# An antibody interface with a MaoC family dehydratase

The target was a MaoC family dehydratase from Alphaproteobacteria: MLERMFLEDIPLGHKTTLGSYCFTEKNIIKFARAFDPQPFHIDPEAAKDSPYGGLTASGWHTAAVWMKLMVAHRYAQIATGMAATQENYLSPGVRELKWIRPVRPGTTLTYTTEPFNKKDWPTRPAIGLLQSMNEARDEEERLYYSFISQVFIAKKPV

The starting antibody Fv, numbered sequentially along each chain, was: VH: QVQLQQSGPGLVKPSQTLSLTCAISGDPSSTALASWNWIRQSPSRGLEWLGRIIYLDKWRNDYALSVKSRITINPDTSKNQFSLQLNSVTPEDTAVYYCARIGFEGGPRMDIWGQGTLVTVSS VL: DIQMTQSPSSLSASVGDRVTITCRASQTISKYLAWYQQKPGKAPKLLIYAASTLQSGVPSRFSGSGSGTDFTLTISSLQPEDFATYYCQQLRGLTTFGQGTKVEIK

Co-folded model of the target and the binder:
């Protein structure tokens, strides 16, 4: 039987590795053609004249990879019998989203998430807000992408 | 594409330790989270999951209750491999042994299997 | 442990038949169920995961349904290459397999 994880059960300050992703020229262009078709994300020749001097991944591609890895991590928790929330909770949005370094073809980013704060939600006493710092770093530990995620999580019944 | 290649002896004497290795190869460019599993198959018991390892902030092991007292599964990250050790074997442990990956993108499933190794436990 | 019970244990069918195999879990597994096909001397091959999602490269005549405890694999029009043994697997917690269903030529 899976244990239900409530907001009170989630430890703060524990950094979890979600996984890694290699941004190739091919997958950069594929994503950008669909979702962010600016010339410097789809055309290596045109990108030479950009401020970055070459092809770069869309910032939205970098963000989408985080969601992909986070969802896979949640499936793994459920499948291995770790305590997990079974209910999807809404998010009131993200805070402090930053694209810090351009992502070039051949860059591999490793994504981490770290809960750092819990808040009561004034209009819904049965839930609270979990805030986590999310970061993507290369093999040299250079920071490329960060944001604060916010997710509503159920509190233990009284 | 990830591929799994098994190695280890096909004959083990009763009371000894069955030991197998599974080598992981192929394209790791999108290394989403996976668990690394051992399964065996015999005519009398069908497919029987034995255990897994998975890295979720640390290596974690889960073993089937039927073998929990005798089984160990270890990673060897330097060789990109994982192993099975099953202690104190009897002829009831004769089976084809498989290693397999469970991927989680879109939901859990055993999407990649090793080739299988027949292990006979006999004097 | 969650026990998985397949039904039937074997069946005989002809090419073109619609084949239905069921799998029942001893407790709810939500949609964490996969179906596999195995031919003699080969490792199992994934057909369906998450109860109903078709694995890439698997023919569309295979479909899955169900949630909770009761699950079904359907082959809409049996082909010669579909004579094999089929297994379900629950993937919630300590994973377990059904005992298998052998599909034989009539």
């Amino acid at each position: 039987m899976l244990e239900r994880m409530f907001l009170e059960d989630i430890p703060l300050g524990h950094k979890t590795t979600l996984g890694s992703y290699c941004f190739t020229e091919k997958n950069i262009i594929k994503f950008a053609r669909a979702f962010d078709p600016q010339p410097f994300h789809i055309d290596p020749e045109a990108a030479k004249d950009s401020p970055y001097g070459g092809l770069t991944a869309s910032g939205w591609h970098t963000a989408a990879v985080w969601m992909k890895l986070m969802v896979a991590h949640r499936y793994a928790q459920i499948a291995t019998g770790m305590a997990a929330t079974q209910e999807n909770y809404l998010s009131p949005g993200v805070r402090e989203l930053k694209w810090i370094r351009p992502v070039r073809p051949g860059t591999t980013l490793t994504y981490t998430t770290e809960p750092f704060n819990k808040k009561d939600w004034p209009t819904r006493p049965a839930i609270g807000l979990l805030q986590s710092m999310n970061e993507a770093r290369d093999e040299e530990e250079r920071l490329y992408y960060s944001f604060i995620s916010q997710v509503f999580i159920a509190k233990k019944p009284v | 594409q990830v591929q799994l290649q098994q190695s280890g002896p096909g004959l083990v004497k009763p009371s000894q330790t069955l030991s197998l290795t599974c080598a992981i190869s192929g394209d790791p460019s999108s290394t989403a989270l996976a668990s690394w599993n051992w399964i065996r198959q015999s005519p009398s018991r069908g497919l029987e999951w034995l255990g897994r390892i998975i890295y979720l902030d640390k290596w974690r092991n889960d073993y089937a209750l039927s073998v929990k007292s005798r089984i160990t599964i270890n990673p060897d990250t330097s060789k990109n491999q994982f192993s099975l050790q099953l202690n104190s074997v009897t002829p009831e442990d004769t089976a084809v042994y498989y290693c397999a990956r469970i991927g989680f993108e879109g939901g859990p499933r055993m999407d990649i299997w090793g080739q299988g190794t027949l292990v006979t436990v006999s004097s | 442990d969650i026990q998985m019970t397949q039904s039937p244990s074997s069946l005989s069918a002809s090419v073109g038949d619609r084949v239905t195999i069921t799998c029942r879990a001893s407790q709810t597994i939500s949609k964490y169920l996969a179906w596999y096909q195995q031919k003699p001397g080969k490792a199992p091959k994934l057909l369906i995961y998450a109860a109903s999602t078709l694995q890439s490269g698997v023919p569309s005549r295979f479909s899955g349904s169900g949630s909770g405890t009761d699950f079904t694999l359907t082959i809409s029009s049996l082909q010669p290459e579909d004579f094999a043994t089929y297994y379900c697997q629950q993937l919630r917690g300590l994973t377990t397999f059904g005992q298998g269903t052998k599909v034989e030529i009539k």

All structures and binding outcomes here were computed, not measured.

## Heavy-chain loops

The first design combined heavy T31Y in CDR-H1 with heavy R60F in CDR-H2. T31 had grazed the target's strand at G19 and S20, and R60 had rested on target M82. Against the starting Fv, the initial reference, the pair was predicted to be severely damaging. The complex could no longer be modelled with confidence. One or both rings may have been hard to accommodate, but their effects could not be separated.

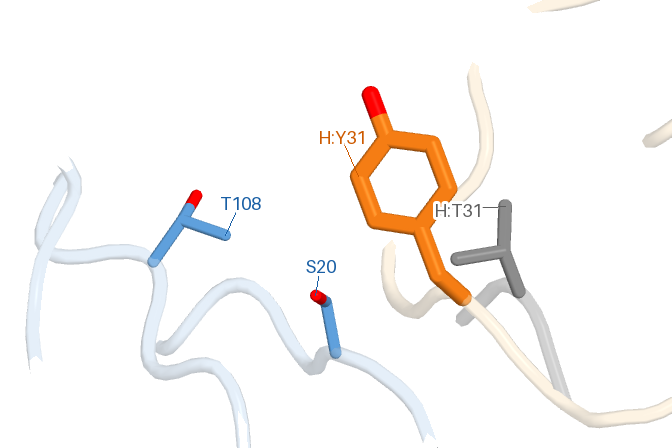
Heavy T31Y near target S20 and T108, with the old side chain gray, the new one orange and target residues blue. Dashes in these pictures mark polar contacts in a single prediction; a bond that most other predictions lack is treated as absent in the text.

Heavy M110F changed a CDR-H3 residue that had no consistent contact with the target. It was predicted to be neutral. The phenylalanine also stayed out of the interface, which probably explained the indifference, and the reference was kept.

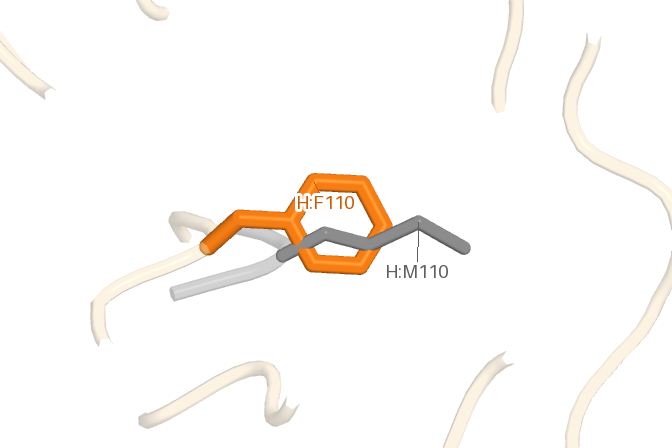
Heavy M110F, with no target residue near enough to draw.

## CDR-L3 and the end of the target helix

The next design paired heavy M110F with light R92Y, replacing an arginine that lay against target L2. It was less likely to bind, by the model. The tyrosine only brushed target L2, I78 and A79, and heavy R52 lost its hydrogen bond to the target's T80 backbone. Since M110F alone had been neutral, suspicion fell on the ring, perhaps less adaptable than arginine's flexible chain.

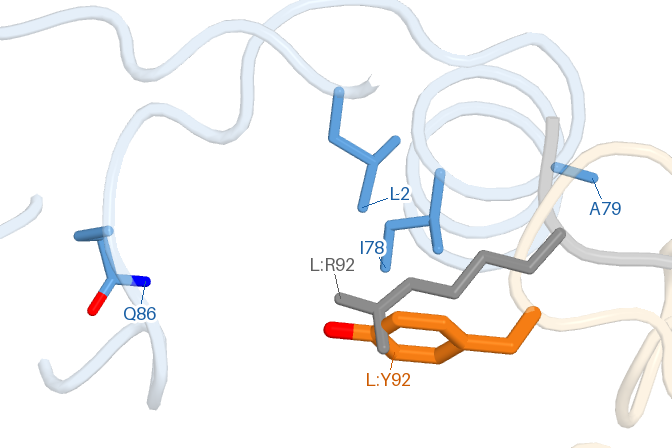
Light R92Y beside target L2, I78, A79 and Q86.

Light L91H altered a leucine in marginal contact with target A79. The mutation was predicted to be tolerated, without improving on the reference. Histidine remained just as peripheral. Heavy R52 again lost its hydrogen bond, so that loss did not necessarily carry a penalty.

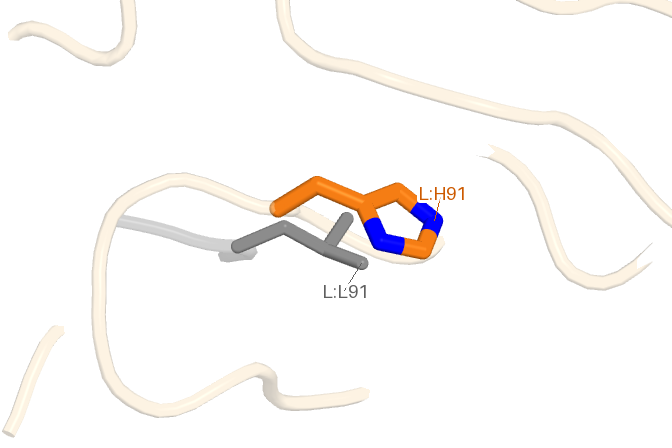
Light L91H, with no target residue within drawing range.

Light G93S added a side chain where glycine had made a backbone-to-backbone hydrogen bond with target A79. This was computed to be unfavorable. Serine hardly reached A79, and the bond passed to light L94. The loop had apparently shifted, with the small side chain offering little in return.

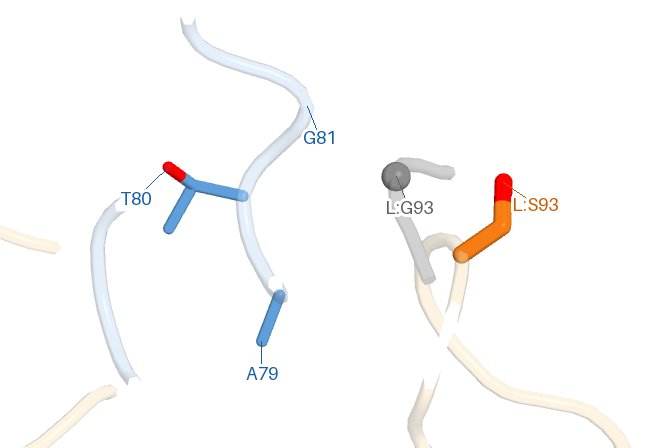
Light G93S next to target A79, T80 and G81.

## Around target Y75

Heavy G106N replaced a CDR-H3 glycine that skimmed target Y75, on the exposed helix. The model found no real change in the likelihood of binding. Asparagine made the same faint contact, suggesting room for a side chain but little for it to grip.

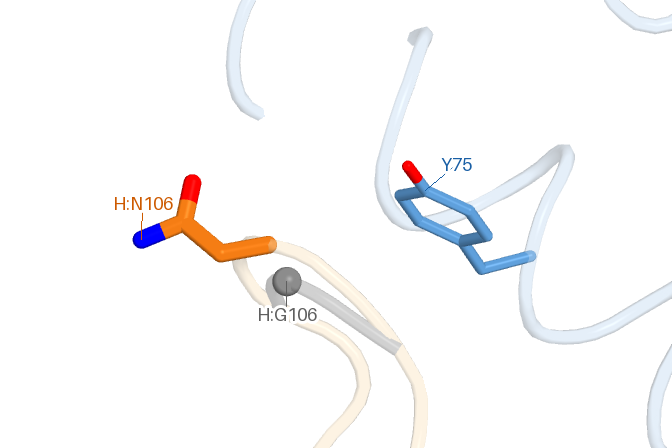
Heavy G106N near target Y75.

Light Y32G removed a CDR-L1 ring that had packed against target Y75 and I78. The predicted effect was neutral, and the reference stood. Glycine made no lasting contact, while heavy L56 moved from target H73 to T80. The ring seemed dispensable in this setting, despite its visible packing.

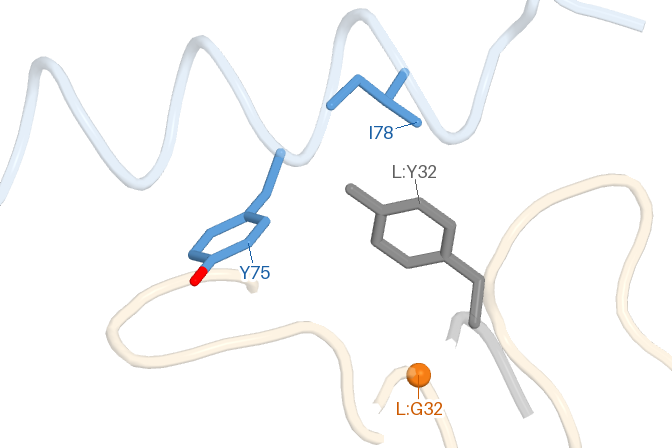
Light Y32G opposite target Y75 and I78.

## The turn at target A79 to M82

Heavy R60L and light G93W were tested together, changing the arginine on target M82 and the glycine bonded to target A79. The combination was predicted to be tolerated but gave no advantage. Leucine scarcely touched M82, whereas tryptophan spread over target M1, L2, T80 and G81. That broad packing, unavailable to serine, may have offset the lost backbone bond, though the accompanying mutation left this uncertain.

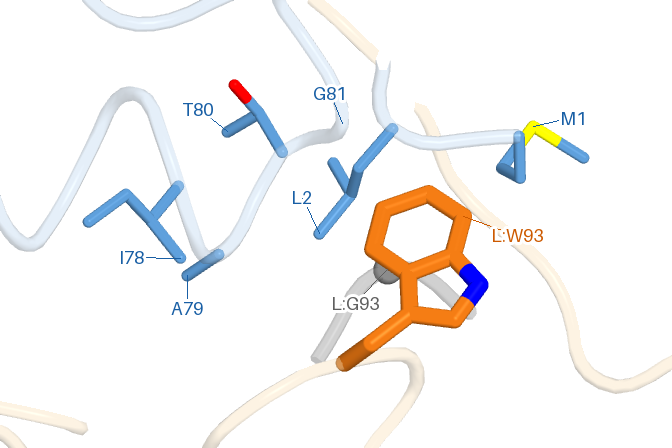
Light G93W among target M1, L2 and I78 to G81.

Another design joined heavy R52Q in CDR-H2 to heavy G107Y in CDR-H3. R52 had packed on target T80 and hydrogen-bonded to its backbone, while G107 had lightly touched target Y75. The result was a predicted gain, and both mutations entered the new reference.

Glutamine bonded to the backbone of target A79 instead, and tyrosine still only grazed Y75. Heavy I54 and L56 gained packing on target A76, although light G93 lost its bond to A79. The shorter glutamine may have let CDR-H2 settle closer to the helix, but neither mutation could be credited alone.

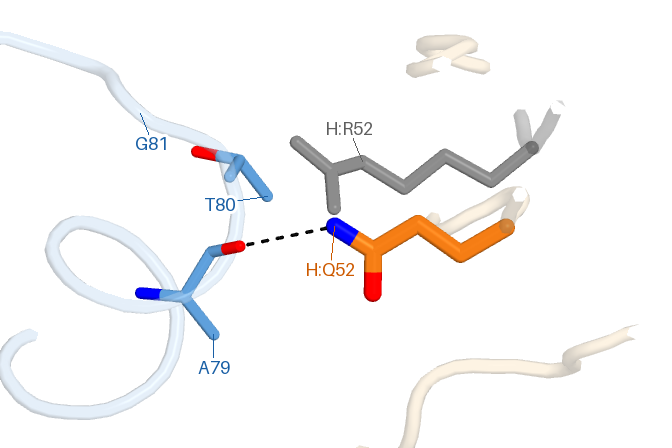
Heavy R52Q beside target A79, T80 and G81.

## CDR-H2 between strand and helix

In the new reference, heavy D57 lay against target T16 and hydrogen-bonded to the backbone of T17. Heavy D57F was predicted to be deleterious. Phenylalanine kept the T16 contact but could not form the hydrogen bond. This stretch of strand appeared to favor a polar partner over extra hydrophobic surface.

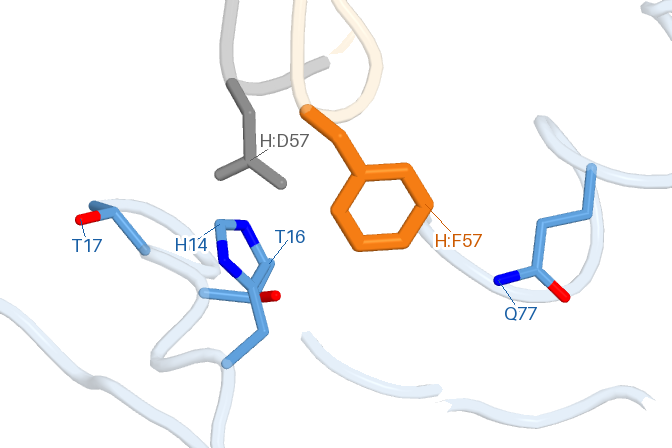
Heavy D57F with target H14, T16, T17 and Q77.

Heavy I54N put an amide in place of an isoleucine seated on target A76 and T80. The model judged this design less likely to bind. Asparagine made only glancing contact with either residue, and heavy L33 lost its packing on target H73 and A76. The methyl groups of A76 and T80 probably needed a nonpolar partner, which may also have steadied the neighboring CDR-H1.

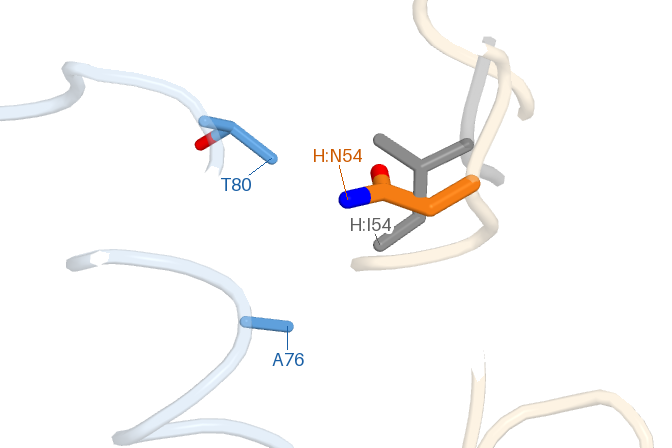
Heavy I54N facing target A76 and T80.

## Flanks of the helix

Heavy Y107N exchanged the tyrosine that brushed target Y75 for asparagine. A loss was predicted. Asparagine actually gained a hydrogen bond to Y75, while light Y32 slipped off target I78. That slip was a doubtful explanation, given the earlier tolerance of light Y32G. The ring at heavy 107 may have supported the surrounding loops, but the contacts did not settle the matter.

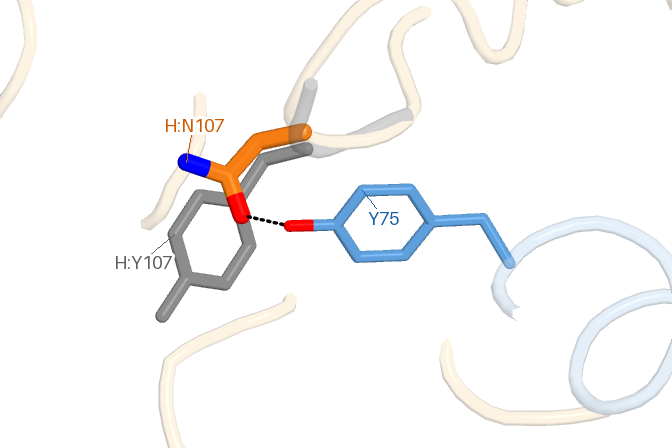
Heavy Y107N alongside target Y75.

Light S30G trimmed a CDR-L1 serine that barely reached target E87. Predicted binding was essentially unchanged. The contact disappeared, and had presumably contributed little, so the reference kept its serine.

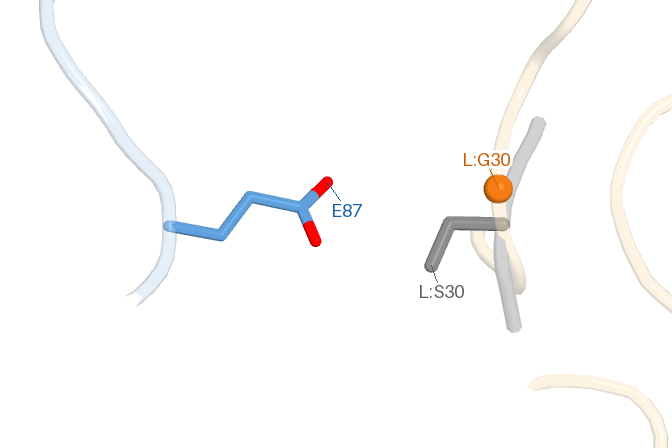
Light S30G near target E87.

Light L94Y enlarged a CDR-L3 residue resting on target T80. This was computed to be neutral and was not carried forward. Tyrosine packed on the same threonine, suggesting that either side chain could cover it. Light Y32 again left target I78, here without evident cost.

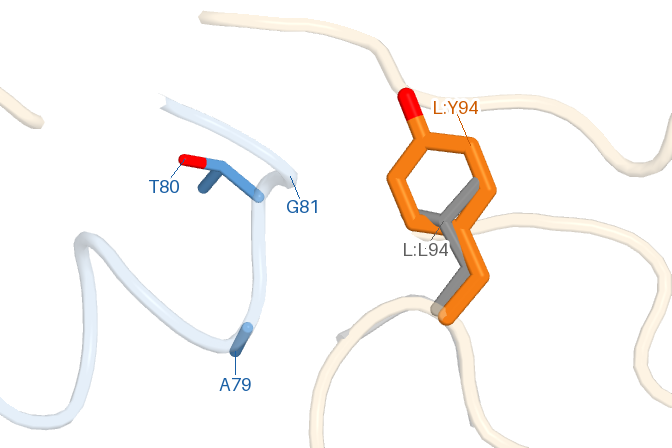
Light L94Y by target A79, T80 and G81.

## The helix face under CDR-H3

Heavy F104L reduced a side chain that lay across target A72, Y75, A76 and A79. It was predicted to be advantageous, and the design became the reference. Leucine retained A72, Y75 and A76 but gave up A79. Meanwhile CDR-H1 rearranged: heavy S29 packed on target Y21 and formed a backbone bond with C22, and heavy S30 replaced T31 as partner to the target's S20 backbone. The smaller side chain plausibly kept the useful hydrophobic contact while letting the antibody sit better against the strand.

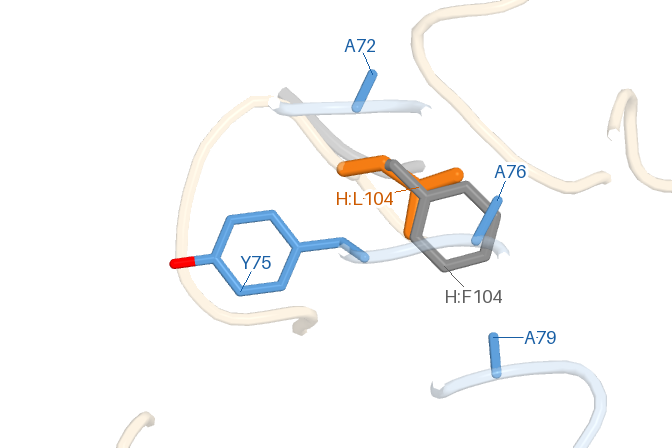
Heavy F104L over target A72, Y75, A76 and A79.

## The resulting complex

The best design overall carried heavy R52Q, G107Y and F104L, with the light chain unchanged. By the model it was far more likely to bind than the starting Fv, although its interface was predicted with only moderate confidence.

Its sequence was: VH: QVQLQQSGPGLVKPSQTLSLTCAISGDPSSTALASWNWIRQSPSRGLEWLGQIIYLDKWRNDYALSVKSRITINPDTSKNQFSLQLNSVTPEDTAVYYCARIGLEGYPRMDIWGQGTLVTVSS VL: DIQMTQSPSSLSASVGDRVTITCRASQTISKYLAWYQQKPGKAPKLLIYAASTLQSGVPSRFSGSGSGTDFTLTISSLQPEDFATYYCQQLRGLTTFGQGTKVEIK

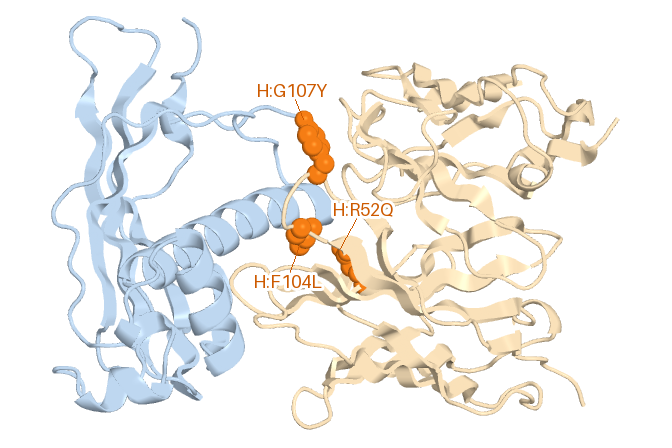
The whole final complex, with the target pale blue, the binder pale orange and side chains that differed from the start as orange spheres.

## What the target favored

The predictions favored aliphatic side chains on the target helix from A72 to T80: isoleucine at heavy 54 over A76 and T80, and leucine rather than phenylalanine at heavy 104 over A72, Y75 and A76. Heavy L33, L56 and Y55 added packing on helix and strand, although they were never varied.

Around this core, the models favored polar groups that met the target's backbone, notably heavy D57 at T17, with heavy S29 and S30 at C22 and S20. Glutamine at heavy 52, bonded to target A79, was favored together with tyrosine at heavy 107.

The mutations to avoid, by these predictions, were asparagine at heavy 54 or 107, phenylalanine at heavy 57, serine at light 93, probably tyrosine at light 92, and the pairing of heavy T31Y with R60F. Heavy 106 and 110 and light 30, 32, 91 and 94 accepted the substitutions tried without predicted benefit. Overall, the models rewarded a good fit to the helix and strand more than added bulk or an extra hydrogen bond alone.